The target is a bacterial DUF4259 domain-containing protein.

Target sequence: MGDWGYKVYENDEAADWFASFWESKDFDLLAQEVEQFDPSEENYDTIRAVAHVLIAFGSPYACPFSFIDRLYPTMQATLVILQNMLTPPNDTWSFLDMWGEDPGIVRELEQQIRDLQELLPK

Starting minibinder sequence: HISLKKGVKMAEQLLKLAEKLKASDDQLYRNLGRIVELAGEFMHLFAEKRGDSKIVDNIHEFLKELIEAAKKQGLDVSELKSIVNQ

The predicted pose of the binder on its target:
């Protein structure tokens, strides 16, 4: 019931977060979700949604000037979270277990990691 | 204001355009493609799945702003403009 596929927008958690984001267009919400992330709260689909937005707006002409100084730090912090979702440092990180290691979700996560790595400065 | 049916049709067109842009040799067009894809995905979600005309209108206004930003970068926005202003 809460999801209908493995794409970042194919679940209710992400859809609810996207609705909030589009109502306010407040890019500080992106940083807040990443800063507040706690693997024991299991808000992994929200982080996937946040990453999706960061990847799209990782271009200077799309990112609001008020957020430009936080963009790369937020993307870097998001990347670390996604990497831990794929390679758990301990049993608290339950993303793969929650998705039953579905190959589609794994491929989607790997693509987001690659996209963030490509966009971040070397 | 756009209708939900028009929003679904527009979203489908945006997603097709995004595929083309993301295949470009030019990084700026690939970047534009990712943003157009996001907008198309959201418009489809909120027009088709959630029936939220207010959010669909917000996405439509964002697309108008995106066209202007892309023009300032020197990008050819004619296809995007055709979809958004239909």
């Amino acid at each position: 019931m809460g999801d209908w596929g493995y794409k970042v927008y194919e679940n209710d958690e992400a859809a609810d977060w996207f609705a909030s984001f589009w109502e306010s267009k407040d890019f500080d919400l992106l940083a807040q979700e990443v800063e507040q992330f706690d693997p024991s709260e299991e808000n992994y689909d929200t982080i996937r949604a946040v990453a999706h937005v960061l990847i799209a707006f990782g271009s200077p002409y799309a990112c609001p000037f008020s957020f430009i100084d936080r963009l790369y730090p937020t993307m870097q912090a998001t990347l670390v979270i996604l990497q831990n979702m794929l390679t758990p440092p301990n049993d608290t990180w339950s993303f793969l277990d929650m998705w039953g290691e579905d190959p589609g979700i794994v491929r989607e996560l790997e693509q987001q990691i690659r996209d963030l790595q490509e966009l971040l400065p070397k | 204001h756009i209708s939900l049916k028009k929003g679904v049709k527009m979203a489908e067109q945006l997603l097709k355009l995004a595929e083309k842009l993301k295949a470009s040799d030019d990084q700026l067009y690939r970047n534009l493609g990712r943003i157009v894809e996001l907008a198309g995905e959201f418009m489809h979600l909120f027009a088709e799945k959630r029936g939220d005309s207010k959010i669909v209108d917000n996405i439509h206004e964002f697309l108008k702003e995106l066209i202007e930003a892309a023009k300032k970068q020197g990008l050819d926005v004619s296809e995007l403009k055709s979809i958004v202003n239909q």

Nothing here has been tested in an assay; all structures and effects on binding are a model's predictions.

The first variant changes asparagine 31 to aspartate in the binder's second helix, and predicted binding is enhanced. Asn31 rests against target Ser59, while Asp31 reaches target Tyr61 as well. Nearby, binder Arg34 gains a hydrogen bond to the backbone of target Ile55, perhaps because the new negative charge one turn away helps orient it. This becomes the best design so far.

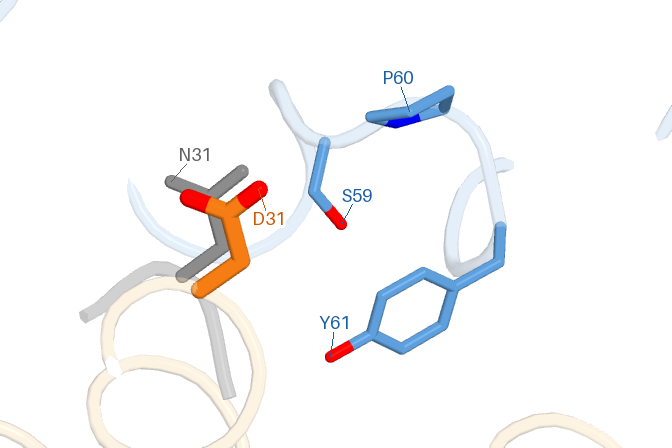
Asparagine 31 to aspartate, with the old side chain in gray, the new one in orange, and target Ser59, Pro60 and Tyr61 in blue. Dashes in these pictures mark polar contacts in a single prediction; some don't hold up in repeat predictions, and the text doesn't count them.

Think of leucine 38 to isoleucine, phenylalanine 42 to tyrosine and phenylalanine 46 to alanine, together in helix 2, as a predicted downgrade to binding. The original side chains cover a largely hydrophobic target surface that includes Phe18, Ala19, Trp22, Ala56 and Phe57. The variant cannot be placed reliably on the target. Lost hydrophobic packing is a plausible cause, though no single swap can be blamed, and none is kept.

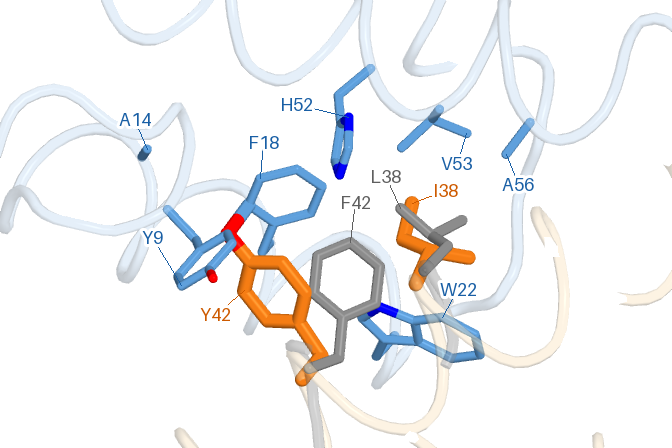
Leucine 38 to isoleucine and phenylalanine 42 to tyrosine, near target Phe18, Trp22, His52 and Ala56.

Following a swap of asparagine 58 to methionine in helix 3, the binder is expected to bind about as strongly as before. Asn58 donates a hydrogen bond to the backbone of target Trp22, whereas methionine lies against that residue. A polar contact seems to be traded for a nonpolar one of similar worth, and asparagine stays.

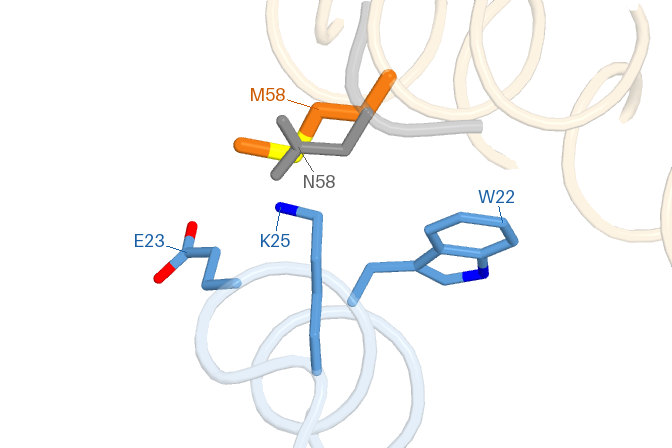
Asparagine 58 to methionine, beside target Trp22, Glu23 and Lys25.

The next variant combines isoleucine 35 to glutamine and lysine 49 to arginine in helix 2 with glutamate 61 to aspartate in helix 3; modelled binding improves. Position 35 shifts from target Ala62 to Phe57, position 49 stays against target Trp4, and position 61 still only grazes target Lys25. Binder Leu28 loses a backbone hydrogen bond to target Tyr61, and binder Asp31 loses its packing. These contacts do not explain the gain, but all three swaps are carried forward.

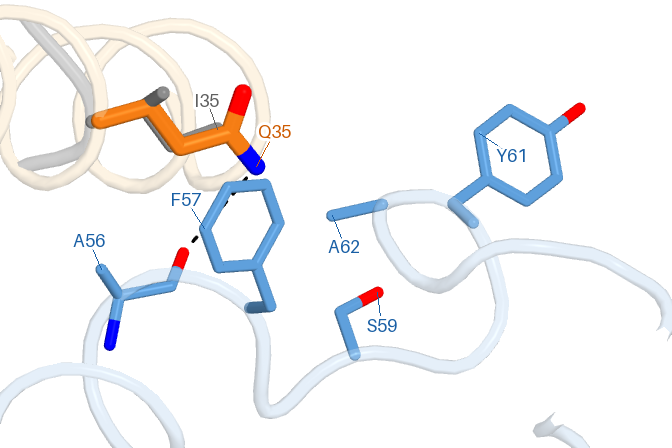
Isoleucine 35 to glutamine, among target Ala56, Phe57, Tyr61 and Ala62.

Arginine 34 to histidine, glutamine 35 to arginine and arginine 49 to aspartate, all in helix 2, amount to a large downgrade in predicted binding. No dependable complex emerges. Histidine may be too short to reach the backbone of target Ile55, arginine may sit poorly by target Phe57, and aspartate offers little surface to target Trp4. These possibilities cannot be separated, and the swaps are dropped.

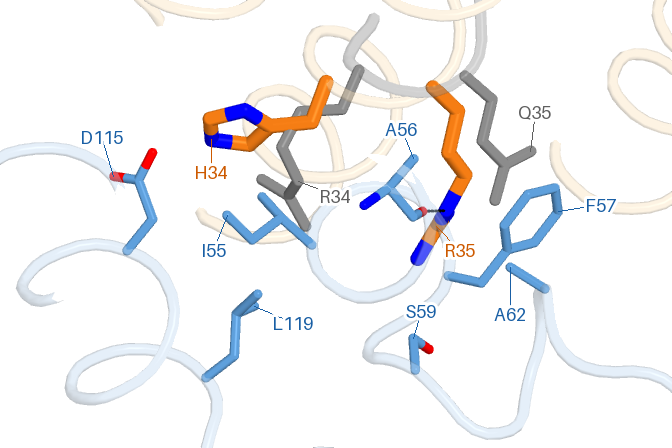
Glutamine 35 to arginine and arginine 34 to histidine, near target Ile55, Phe57, Asp115 and Leu119.

After glutamine 35 to methionine, arginine 49 to tyrosine and lysine 54 to arginine, the binder is predicted to bind more weakly. Met35 spreads over target Phe57, Tyr61 and Ala62, but Tyr49 hardly reaches target Trp4, and binder Leu45 loses that tryptophan too. Position 54, in helix 3, makes no lasting contact either way. The losses around Trp4 may outweigh the added packing, and the best design so far stands.

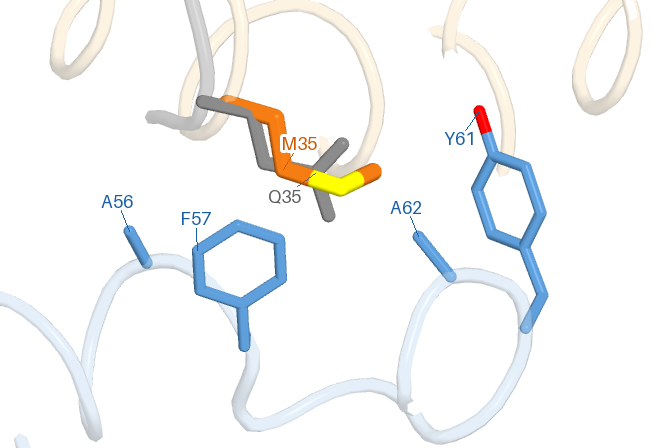
Glutamine 35 to methionine, with target Ala56, Phe57, Tyr61 and Ala62.

Another variant takes glutamine 73 to tyrosine in helix 3, and computed binding is diminished. Gln73 only brushes target Tyr61, while the new ring settles against it. The extra contact brings no benefit, for reasons the contacts leave unclear, so glutamine remains.

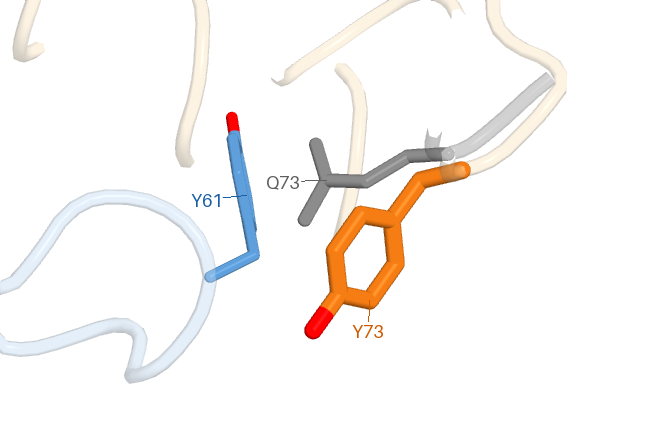
Glutamine 73 to tyrosine, next to target Tyr61.

Think of aspartate 31 to histidine as a downgrade to expected binding. At this stage Asp31 just skims target Ala56 and Ser59, and histidine makes fuller contact with Ser59. Since aspartate also outperforms asparagine, its charge may matter more here than the surface it covers. Asp31 is retained.

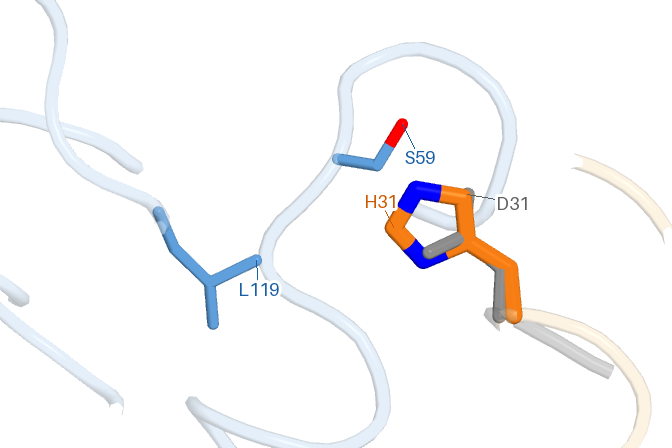
Aspartate 31 to histidine, with target Ser59 and Leu119.

Following phenylalanine 42 to leucine in helix 2, the binder is predicted to bind far more strongly. Leucine meets the same target residues, Phe18 and Trp22, but its neighbours adjust. Binder Leu38 moves from target His52 and Phe57 onto Trp22, binder Arg34 gains target Leu119, and binder Gln73 forms a hydrogen bond to the backbone of target Tyr61. The smaller side chain probably lets the helix seat better against the target's bulky rings. This is now the best design so far.

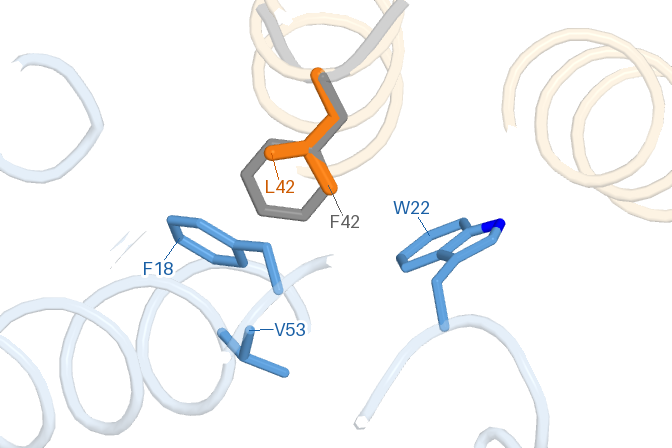
Phenylalanine 42 to leucine, beside target Phe18, Trp22 and Val53.

A variant with arginine 34 to leucine, leucine 42 to isoleucine and valine 84 to isoleucine shows diminished predicted binding. Leu34 keeps target Ala56 but gives up target Leu119 and Ile55, including the backbone hydrogen bond. Ile42 still meets target Phe18 and Trp22, and position 84, in helix 4, stays off the interface. The losses at 34 are one possible cause and isoleucine's branching at 42 another. None of the swaps is adopted.

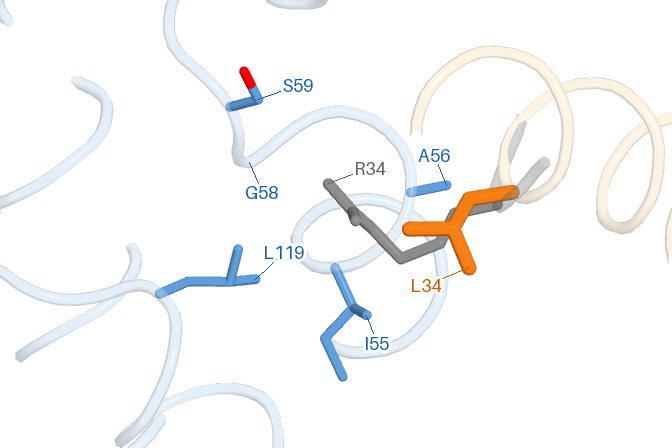
Arginine 34 to leucine, near target Ile55, Ala56 and Leu119.

Glutamine 73 to phenylalanine counts as a large downgrade to modelled binding. The ring leans on target Tyr61 but cannot replace glutamine's hydrogen bond to its backbone. Binder Arg34 also loses its packing against target Ile55, Ala56 and Leu119. New hydrogen bonds from binder Gln35 and Arg50 to the target backbone apparently fail to compensate, and Gln73 stays.

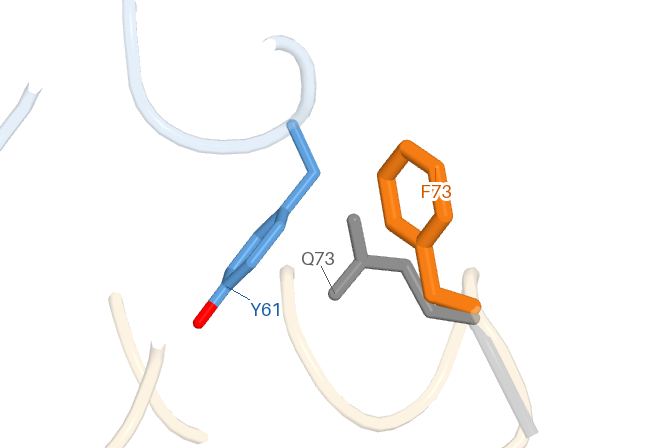
Glutamine 73 to phenylalanine, next to target Tyr61.

With leucine 38 to phenylalanine, leucine 42 to phenylalanine and arginine 49 to proline, the binder is expected to hold the target more weakly. Both rings touch more of the target, Phe38 adding residues such as Phe21 and Phe57, and Phe42 adding Tyr9 and His52. However, Pro49 leaves target Trp4, and binder Arg50 loses its salt bridge to target Asp12. Proline may distort this end of helix 2, and the rings may crowd its middle. The variant is set aside.

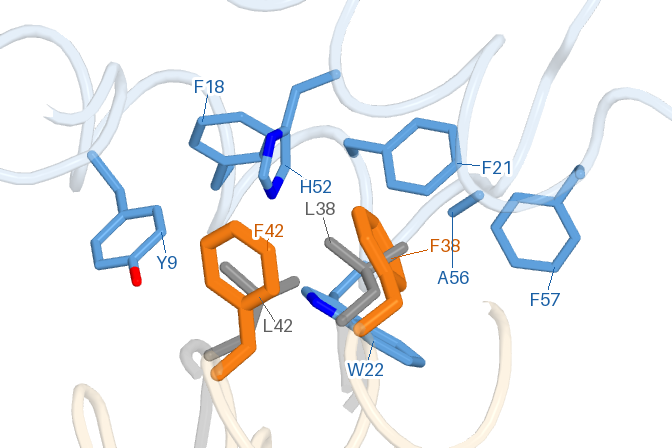
Leucines 38 and 42 to phenylalanine, among target Tyr9, Phe18, Phe21, Trp22, His52 and Phe57.

The next swap is leucine 28 to tyrosine, early in helix 2; predicted binding is roughly preserved. Either side chain lies against target Tyr61, which suggests that leucine already supplies the nonpolar surface this spot can use. Leu28 is kept.

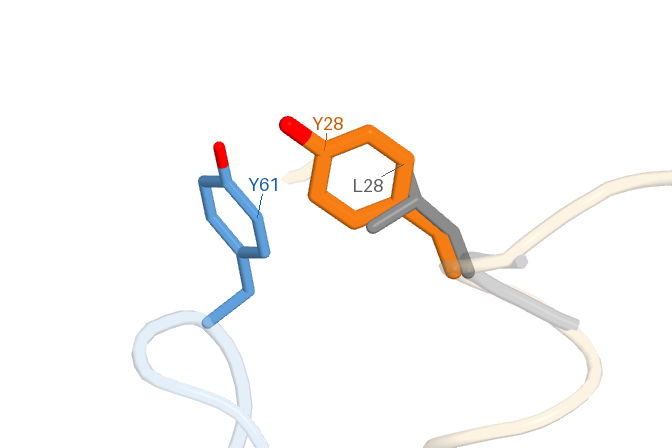
Leucine 28 to tyrosine, beside target Tyr61.

Think of phenylalanine 46 to asparagine as a severe downgrade to computed binding. From helix 2, Phe46 covers target Ala15, Phe18 and Ala19, where the small alanines leave room for a broad ring. With asparagine there is no trustworthy bound arrangement. As the swap comes alone, it points to this hydrophobic patch as an anchor that a short polar side chain cannot serve. Phe46 remains.

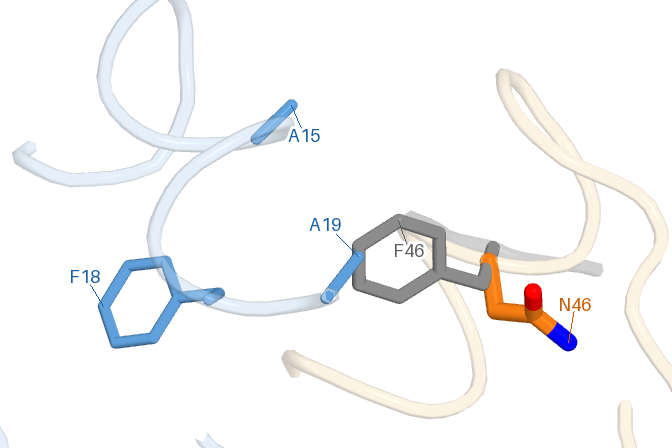
Phenylalanine 46 to asparagine, with target Ala15, Phe18 and Ala19.

Following phenylalanine 46 to isoleucine, phenylalanine 62 to leucine and glutamine 73 to isoleucine, predicted binding is far weaker. The binder's position on the target becomes uncertain. The swaps remove the ring at 46, the helix 3 ring that meets target Trp22 and Phe57, and the amide that bonds to the backbone of target Tyr61. Any of these could contribute, and all three original residues stay.

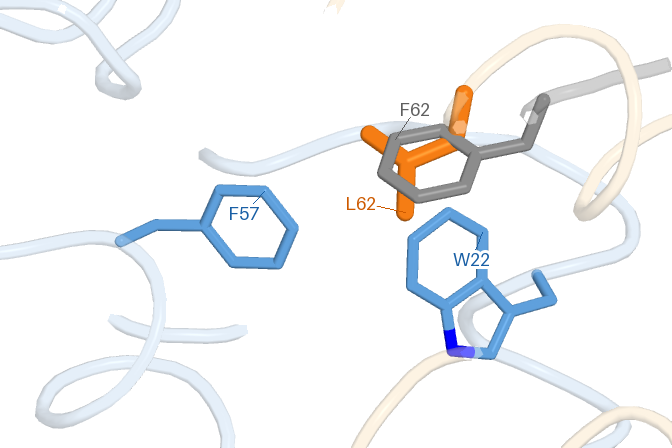
Phenylalanine 62 to leucine, near target Trp22 and Phe57.

A single swap takes arginine 34 to alanine, and modelled binding is greatly diminished. Arginine bonds to the backbone of target Ile55 and lays its long side chain along Ile55, Ala56 and Leu119, whereas alanine scarcely reaches Ala56. Binder Leu28 and Gln73 also lose target Tyr61, and binder Leu38 loses target Val53. Arg34 therefore seems to steady this whole side of the interface, and it is retained.

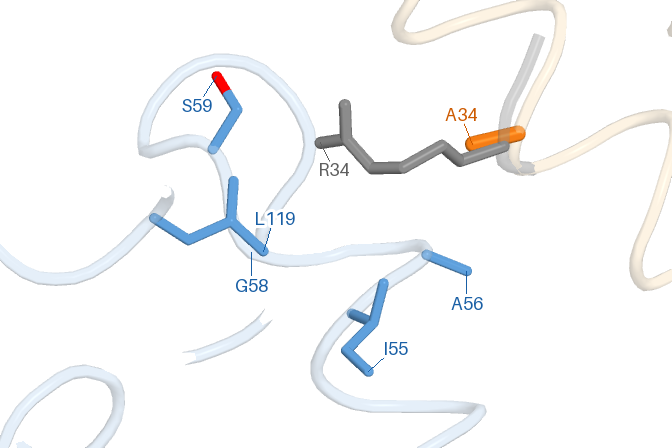
Arginine 34 to alanine, with target Ile55, Ala56 and Leu119.

Asparagine 58 to aspartate is a roughly neutral swap for predicted binding. In the best design so far, Asn58 only grazes target Trp22, and aspartate does the same, although binder Leu38 regains target Phe57. Together with the methionine result, this suggests a tolerant position at the rim. The swap is not carried forward.

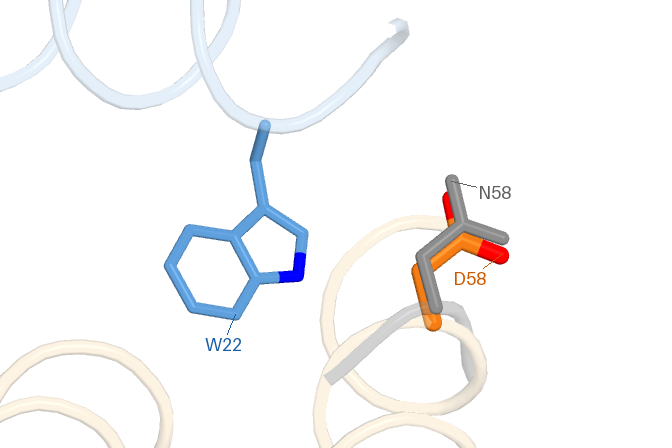
Asparagine 58 to aspartate, beside target Trp22.

After aspartate 31 to serine, leucine 38 to tyrosine and arginine 49 to valine, the binder is expected to bind far more weakly. Asp31 by now forms a hydrogen bond to target Ser59 and rests on target Ala62, and serine keeps only glancing contacts. Tyr38 adds target Phe18, His52 and Phe57, while Val49 still meets target Trp4. The lost hydrogen bond or a bulky, hydroxyl-bearing ring in a nonpolar site could be responsible. The swaps are discarded.

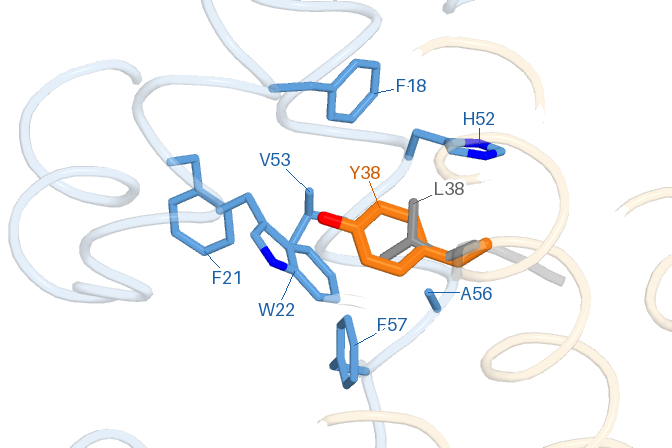
Leucine 38 to tyrosine, among target Phe18, Trp22, His52, Val53, Ala56 and Phe57.

Another variant joins arginine 34 to isoleucine, glutamine 35 to leucine and leucine 42 to glutamine; computed binding is about preserved. Ile34 keeps only target Ala56, and binder Gln73 loses its bond to target Tyr61. In exchange, Leu35 covers target Ala56 and Phe57, and Gln42 holds target Phe18 and Trp22 while adding a hydrogen bond to the tryptophan. Binder Arg50 also gains contacts with target Asp12 and Ala15. These gains may offset the loss of Arg34, but the best design so far is unchanged.

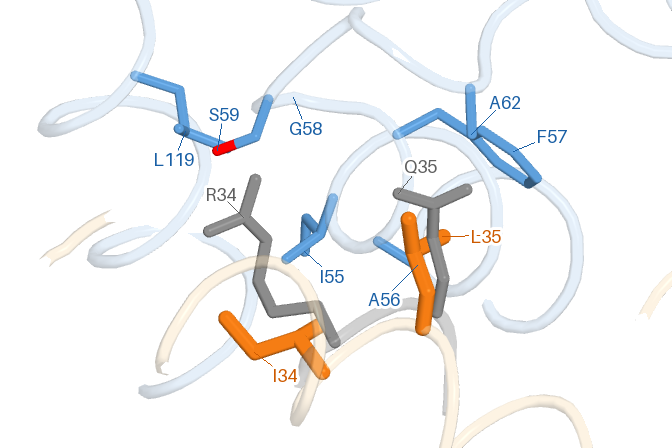
Arginine 34 to isoleucine and glutamine 35 to leucine, near target Ile55, Ala56, Phe57 and Leu119.

The best design overall carries asparagine 31 to aspartate, isoleucine 35 to glutamine, phenylalanine 42 to leucine, lysine 49 to arginine and glutamate 61 to aspartate. It is predicted to bind far better than the starting design, and its interface is modelled with confidence.

Final sequence: HISLKKGVKMAEQLLKLAEKLKASDDQLYRDLGRQVELAGELMHLFAERRGDSKIVDNIHDFLKELIEAAKKQGLDVSELKSIVNQ

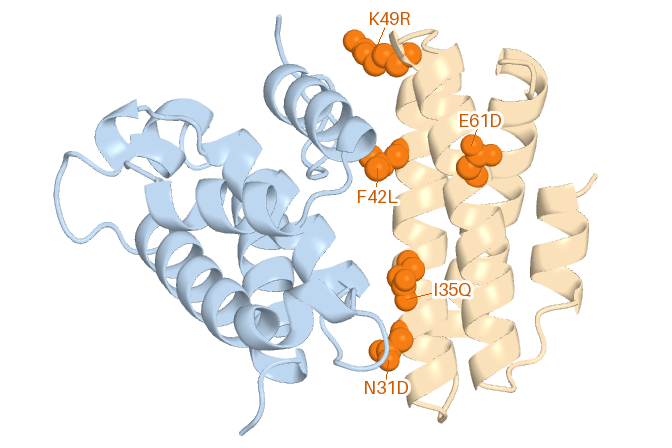
The whole final complex, with the target in pale blue, the binder in pale orange and the side chains that differ from the start as orange spheres.

For this target, the predictions favor a helix that lays well-fitted hydrophobic side chains across target Phe18 and Trp22. On the binder, that means phenylalanine at 46 and medium-sized residues at 38 and 42, with leucine at 42 giving the largest isolated gain. Binder Ile55, Ile59 and Phe62 support this core from helix 3, and Glu41 bonds to target His52, though none of these is tested alone.

On one flank, the predictions favor polar binder residues: Asp31 for target Ser59, Arg34 for the backbone of target Ile55, and Gln73 for the backbone of target Tyr61. Arg34 is replaced without loss only alongside swaps at 35 and 42. On the other flank, they favor keeping binder Leu45 and a long side chain such as Arg49 against target Trp4, with binder Arg50 paired to target Asp12 and Asp16, although that evidence comes from combined swaps. Binder positions 28 and 58 tolerate the changes tried.

The predictions disfavor a small polar residue at 46, alanine at 34, histidine at 31 and aromatic rings at 73, and less certainly rings at 38 or proline at 49. Larger side chains often touch more of this target without improving predicted binding, so fit and well-placed hydrogen bonds appear to be better guides than added bulk.